Fitting a nanobody to an ArsR family regulator

How do you grip a surface made largely of groups that are comfortable in water? This site, on a putative ArsR family regulatory protein from Pseudomonadota, offers a tryptophan among glutamines, histidines and acidic residues. A binder has to cover the nonpolar ring while replacing the hydrogen bonds that the polar groups give up when they are buried.

The target sequence: MSIDLDEIIKALAHPVRRDILNWLKDPKVQFPEQVHNHEYGICAGQIDQRCGLSQSTVSAHLATLQRAGLISSQKAGQWHFFRRNEDVIQAFIQAITEELSLPQ

The starting nanobody: QVQLQESGGGLVQAGESLRLSCAASGGTGSIKAMGWFRQAPGKEREFVASINVASGETYAMDFVKGRFTISRDNSKNTLYLQMNSLKPEDTAVYYCAARVRVYSGGRTYYNDYWGQGTQVTVSS

This is the structural model for those sequences.
């Protein structure tokens, strides 16, 4: 799998974006008010409310995470859902581990 | 403050049609989108179709595409779902939903409001 290490590192260099990724690990626990479509992820409005930030600010954070490949969106009309790209996240962990680990 | 009330559900046979209505009241000027969701027994509520209030643009999920048509009468603040060629798997409680822009605590965000639901039962 090809990933952009620099884009991912830049995307992770903000606490709000790390919080979003952590919350999306357990979406039913972290977003209990969403009663629909958990297979698609968490609706942007739920993420806005949990961040306590403007919709436009959170939208910019989500766009940054998406450009880095860390999350995907699914649009259902006016409802936008976001979920983690676990393959990308695992590839990043493996790549950074190989780059920074001591030789065996 | 937005209130949504669905109607038009019922018992029909496979292949028949139904038209659902959803009347919106209270603070309707802040509604940015309306849509239909459905919940079958033992399943999670799922998106069916939506309409953008300002542009009139519609979207419907593939599992109902070509069979269901969403529309809205702006003068009556009423959302419709025309359901044709109904199948037993369409049996569900159908919920009207509205995405409402809210300003609170110095910030703008979106809330979803839901109707009470209307039962659609399609017998084979």
């Amino acid at each position: 799998m090809s990933i952009d290490l620099d884009e991912i590192i830049k995307a992770l260099a903000h606490p709000v974006r790390r919080d979003i990724l952590n919350w999306l690990k357990d979406p039913k626990v972290q977003f209990p008010e969403q009663v629909h479509n958990h297979e698609y992820g968490i609706c942007a409005g739920q993420i806005d409310q949990r961040c306590g930030l403007s919709q436009s600010t959170v939208s910019a954070h989500l766009a940054t995470l998406q450009r880095a490949g860390l999350i995907s969106s699914q649009k259902a009309g006016q409802w936008h859902f976001f979920r983690r790209n676990e393959d990308v996240i695992q590839a990043f962990i493996q790549a950074i581990t190989e780059e920074l680990s001591l030789p065996q | 403050q937005v209130q949504l009330q669905e109607s038009g559900g019922g018992l029909v046979q496979a292949g028949e049609s139904l038209r659902l209505s959803c009347a919106a009241s209270g603070g309707t000027g802040s509604i940015k989108a309306m849509g239909w969701f459905r919940q079958a027994p033992g399943k999670e509520r799922e998106f069916v179709a939506s309409i953008n209030v300002a542009s009139g643009e519609t979207y419907a999920m593939d599992f109902v595409k070509g069979r269901f048509t969403i529309s809205r009468d702006n003068s009556k603040n009423t959302l419709y779902l025309q359901m044709n060629s109904l199948k037993p798997e369409d049996t569900a409680v159908y919920y009207c939903a509205a995405r409402v822009r809210v300003y609170s605590g110095g910030r703008t965000y979106y809330n979803d409001y839901w109707g009470q639901g209307t039962q659609v039962t399609v017998s084979s």

Every structure and binding outcome here was predicted by computer, and none was measured. Numbering runs sequentially along each chain, without an antibody scheme. Substitutions were always in the nanobody, whose three binding loops are CDR1, CDR2 and CDR3, and each variant was built on the running best.

The first variant was Arg99Val + Thr108His + Tyr110Asn, all in CDR3. Arg99 had rested on target Trp79 and hydrogen-bonded to the Gln78 backbone, while the backbones of Thr108 and Tyr110 bonded to target Gln55 and Gln49, respectively. In predicted binding, the variant was far inferior to the starting design. It had no reliable placement on the target, so the damage could not be traced to any one contact.

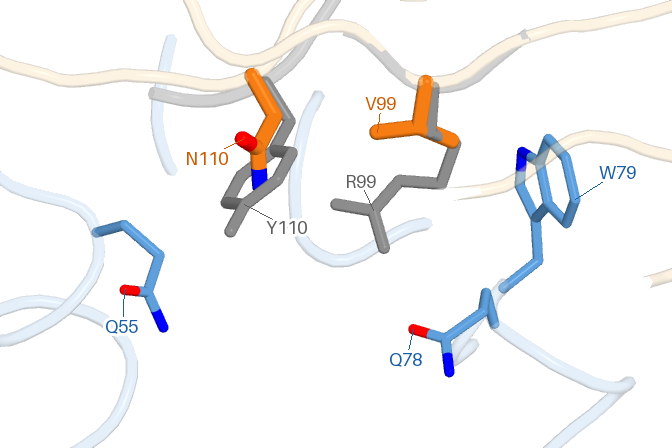
Arg99Val and Tyr110Asn laid onto the earlier pose, with old side chains in gray, new ones in orange and target Gln55, Gln78 and Trp79 in blue. Each close-up shows one of several predicted models, with close polar atoms joined by dashes; the description keeps to bonds found in a majority of the models.

Arg99Ala + Asn111Ala trimmed two CDR3 side chains, the arginine lying on target Trp79 and an asparagine hydrogen-bonded to target Gln49. The pair was expected to weaken the complex greatly. No clear binding geometry emerged, perhaps because a methyl group cannot replace either side chain's hydrogen bond.

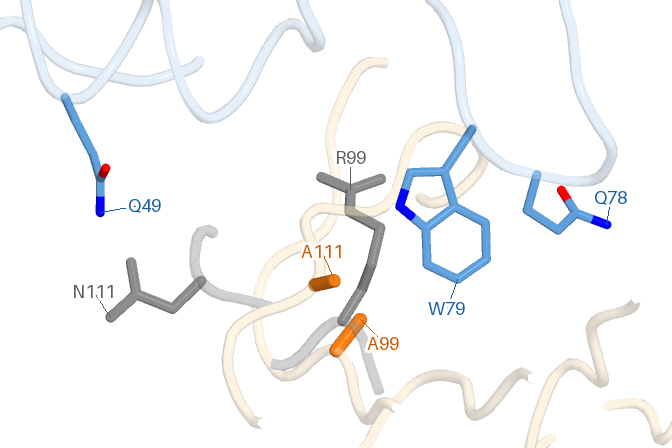
Arg99Ala and Asn111Ala beside target Gln49, Gln78 and Trp79.

Ala33Tyr + Arg107Phe put aromatic rings in CDR1, where Ala33 touched target Gln78, and in CDR3, where Arg107 lay against target Gly52 and Leu53. With both introduced, the modelled complex was much weaker and its arrangement uncertain. Crowding at position 33 was one possible cause.

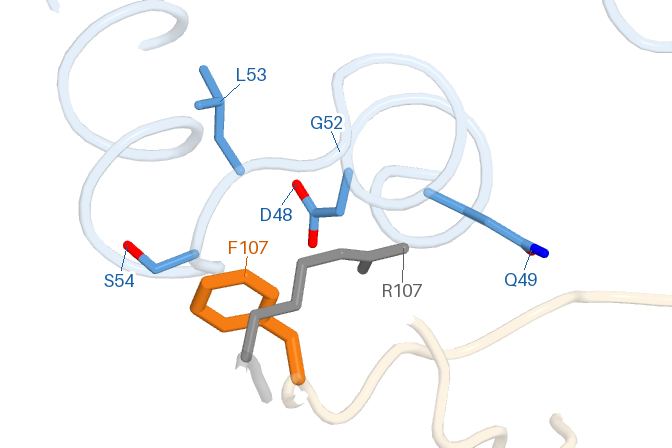
Arg107Phe near target Gly52, Leu53 and Ser54.

Ala33His + Asn52His changed two residues that leaned on target Gln78, from CDR1 and CDR2. The binder was predicted to be far poorer than the running best. It found no convincing fit, and two rings may have been too much bulk around one glutamine.

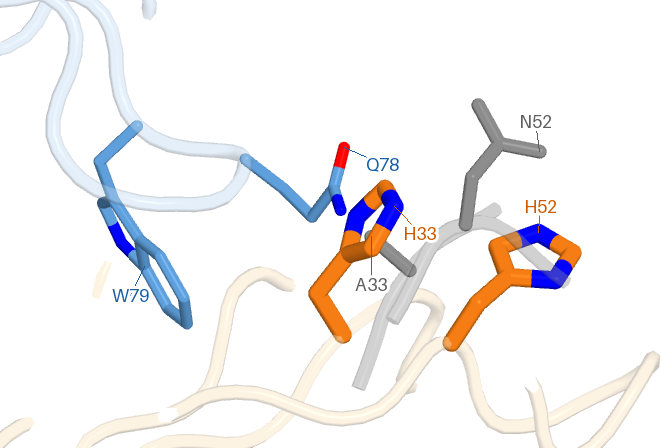
Ala33His and Asn52His with target Gln78 and Trp79.

Next came Met34Trp + Ser50Thr. Met34 in CDR1 only grazed target Trp79, while Ser50 in CDR2 sat against that ring and hydrogen-bonded to the target's Gln78 backbone. These changes were expected to weaken binding sharply. The pose was unresolved, though both added volume where room may have been scarce.

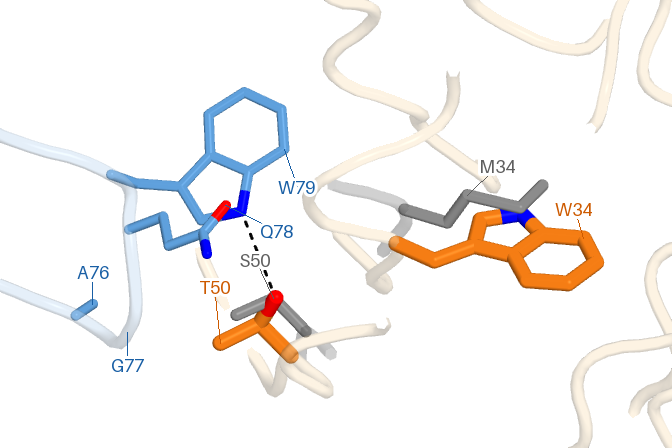
Ser50Thr and Met34Trp beside target Ala76, Gly77, Gln78 and Trp79.

Gly35Ile + Arg107Ile + Thr108Ser altered a CDR1 glycine at the edge of target Trp79, along with the CDR3 residues that met target Gly52, Leu53 and Gln55. With these in place, the computed complex was far weaker and lacked a dependable pose. A branched side chain at position 35 might have obstructed the tryptophan, but it was not tested alone.

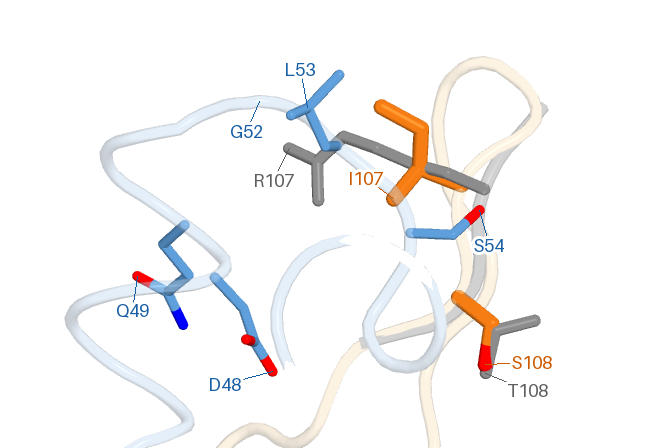
Arg107Ile and Thr108Ser laid onto the earlier pose, near target Gly52, Leu53 and Ser54.

Arg99Leu on its own exchanged the arginine beside target Gln78 and Trp79 for a medium-sized hydrophobic residue. The predicted binding was inferior to that of the running best, still the starting design. No trustworthy contacts could be read. Losing the hydrogen bond to the target backbone may have mattered in this setting.

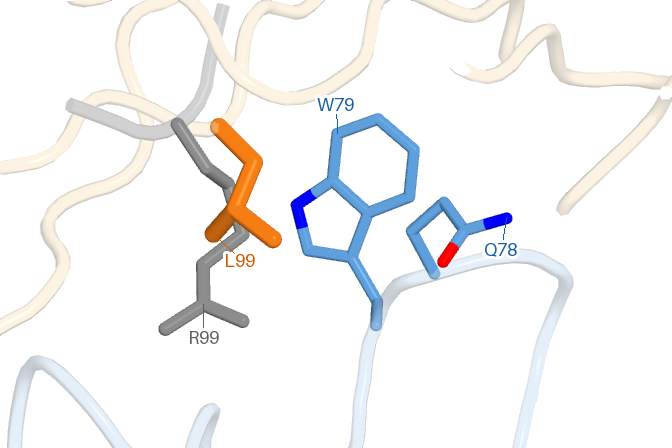
Arg99Leu with target Gln78 and Trp79.

Tyr110Arg replaced the CDR3 tyrosine that lay against target Gln55 and bonded through its backbone to target Gln49. It was expected to weaken the complex severely. The nanobody could not be placed with confidence, leaving the reason open.

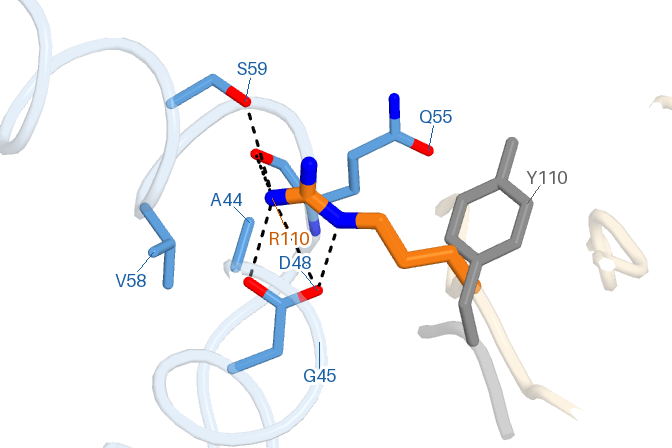
Tyr110Arg among target Ala44, Asp48, Gln55 and Ser59.

Asn52Asp turned the CDR2 amide touching target Gln78 into a carboxylate of nearly the same shape. When it was introduced, the modelled complex was tighter, and this variant became the running best. Asp52 kept the packing and added a hydrogen bond to target Gln78, plausibly because a carboxylate is a strong acceptor for a glutamine's amide hydrogens. Elsewhere, binder Ser50 lost its bond to that residue's backbone, and binder Tyr59 moved off target Ala76.

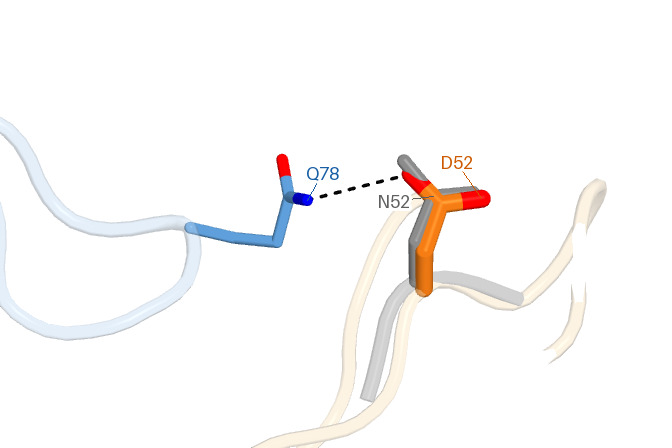
Asn52Asp next to target Gln78.

Tyr59Phe + Ala98Val + Tyr110His followed. Tyr59 in CDR2 had touched target Gly77 and hydrogen-bonded to Gln78; in CDR3, Ala98 skimmed target Trp79 and Tyr110 rested on target Gln55. As a binder, the variant was predicted to fall far below the running best. Phe59 met target Ala76 and Gly77, Val98 stayed marginal, and His110 bonded to target Gln55. That new bond may not have repaid the loss of the Tyr59 hydroxyl, of binder Ala97's contact with target Trp79, and of a bond from binder Arg107 to the target backbone.

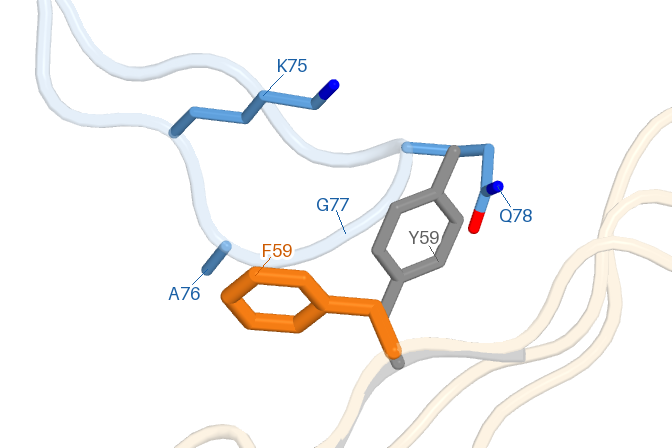
Tyr59Phe beside target Lys75, Ala76, Gly77 and Gln78.

Arg99Leu + Asp112Glu changed two CDR3 residues that lay against target Trp79, with Asp112 also hydrogen-bonded to it. The pair was expected to strengthen the complex and was carried forward. Leu99 nestled against target Gln78 and Trp79, Glu112 bonded to both target His36 and Trp79, and binder Ser50 regained its hold on target Gln78. Glutamate's extra methylene probably supplied the reach to span the two rings. Leucine alone had fared worse earlier, so its success here may have depended on Glu112, Asp52 or both.

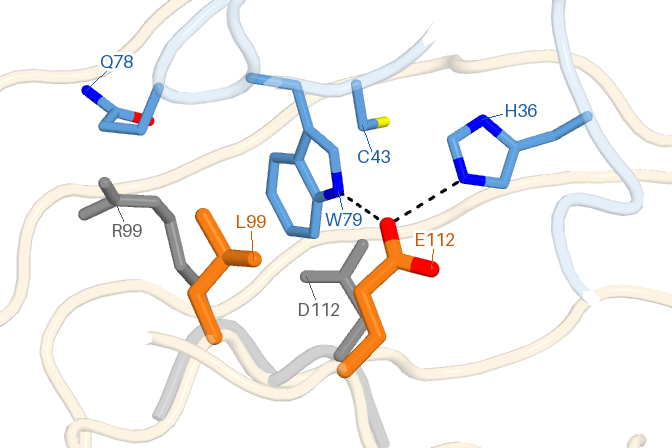
Asp112Glu and Arg99Leu with target His36, Gln78 and Trp79.

Arg101Leu + Ser104Asp + Tyr110Arg stayed within CDR3. Neither Arg101 nor Ser104 had a lasting target contact, and Tyr110 leaned on target Gln55. In predicted binding the variant was superior, and it became the running best. Leu101 only brushed target Gln55, and Asp104 stayed clear of the target. Arg110, however, formed a salt bridge with target Asp48, lay against Ala44, and hydrogen-bonded to Ser59 and the Gln55 backbone, while its own backbone bonded to target Asp48 and Gln49. That network suggested Arg110 as a contributor, but the same substitution had done badly in the starting design. Its companions or the earlier changes apparently mattered too.

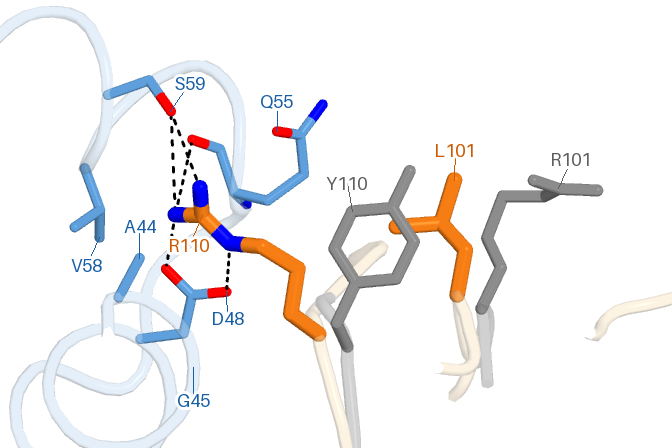
Tyr110Arg and Arg101Leu among target Ala44, Asp48, Gln55 and Ser59.

Gly35Ile + Tyr59Val + Glu112Ile placed branched hydrocarbons where glycine had bordered target Trp79, tyrosine had covered target Gly77, and glutamate had linked target His36 and Trp79. The set was expected to loosen the complex greatly. No credible pose remained. Isoleucine cannot make glutamate's hydrogen bonds, and crowding at position 35 was again possible.

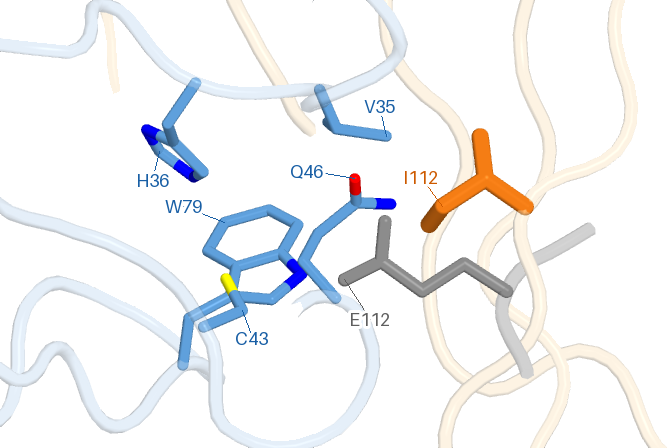
Glu112Ile near target His36, Cys43 and Trp79.

Asp52His + Ala97Ser changed the CDR2 aspartate, by now simply resting against target Gln78, and a CDR3 alanine against target Trp79. With both introduced, the computed complex was much weaker. Each new residue kept its predecessor's partner, so local contacts did not explain the drop. Farther away, binder framework residues Glu44 and Arg45 slipped off target His36, suggesting a shift in how the nanobody sat.

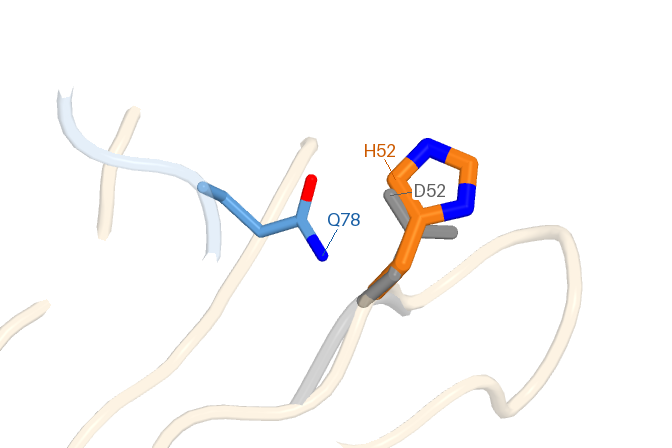
Asp52His next to target Gln78.

Asn111Arg swapped the CDR3 amide bonded to target Gln49 for a long, positively charged side chain. The binder was predicted to be far inferior to the running best. Arg111 found no stable partner, and binder Glu44 and Arg45 again lost touch with target His36. The short asparagine probably had the right reach for its hydrogen bond and helped seat the wider interface.

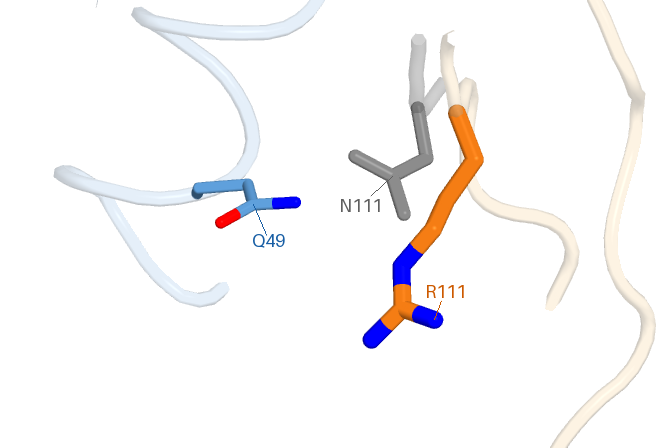
Asn111Arg next to target Gln49.

Gly35Tyr + Arg110Lys added a ring at the glycine bordering target Trp79 and replaced the arginine engaging target Asp48, Gln55 and Ser59. The pair was expected to weaken the complex substantially, and its geometry was uncertain. Lysine keeps the charge but lacks arginine's broad, flat array of hydrogen-bond donors, although the bulk of Tyr35 could equally have been responsible.

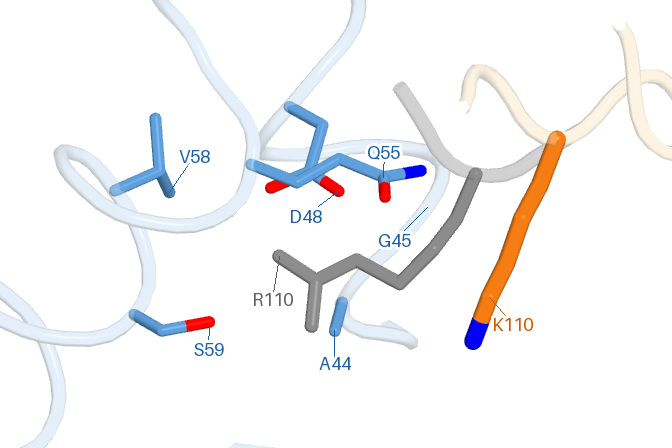
Arg110Lys among target Ala44, Asp48, Gln55 and Ser59.

The best design overall carried Asn52Asp + Arg99Leu + Arg101Leu + Ser104Asp + Tyr110Arg + Asp112Glu. It was predicted to bind far better than the starting nanobody, with a confidently modelled interface.

Its sequence: QVQLQESGGGLVQAGESLRLSCAASGGTGSIKAMGWFRQAPGKEREFVASIDVASGETYAMDFVKGRFTISRDNSKNTLYLQMNSLKPEDTAVYYCAALVLVYDGGRTYRNEYWGQGTQVTVSS

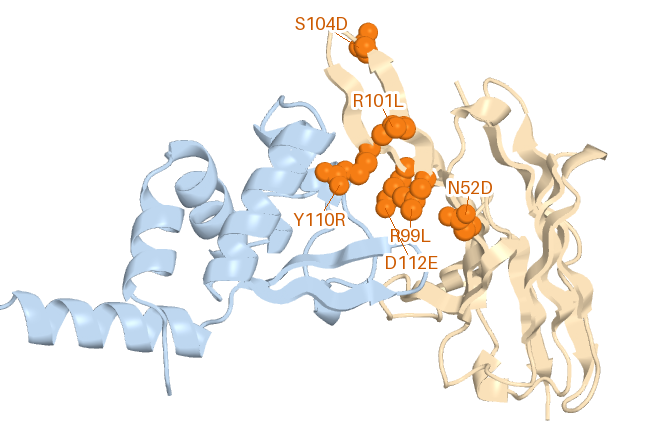
The final complex, with the target in pale blue, the binder in pale orange and side chains that differ from the start as orange spheres.

What did this target want from a binder? Around target Trp79, the predictions favored a snug pocket built from the nanobody's aromatic Phe37 and Phe47, its small Ser50 and Ala97, and a hydrophobic Leu99 accompanied by Glu112, an acid long enough to reach target His36 as well. Beside target Gln78 they favored compact side chains, Ala33 and Asp52, the latter being the only gain isolated by a single substitution. Framework residues Glu44, Arg45 and Trp114, which were never varied, held the target's stretch around His36.

Along the target's polar helices, the predictions favored matched hydrogen bonding from CDR3: the Thr108 backbone for target Gln55, a short amide at 111 for target Gln49, and an arginine at 110 for target Asp48 and Ser59, with binder Arg107 covering the loop between the helices. They argued against arginine at 111 and, less directly because those changes always had company, against extra bulk at binder positions 33, 35, 50 and 52. Leu99 and Arg110 were favored only alongside other substitutions, so neither should be expected to help if copied in alone.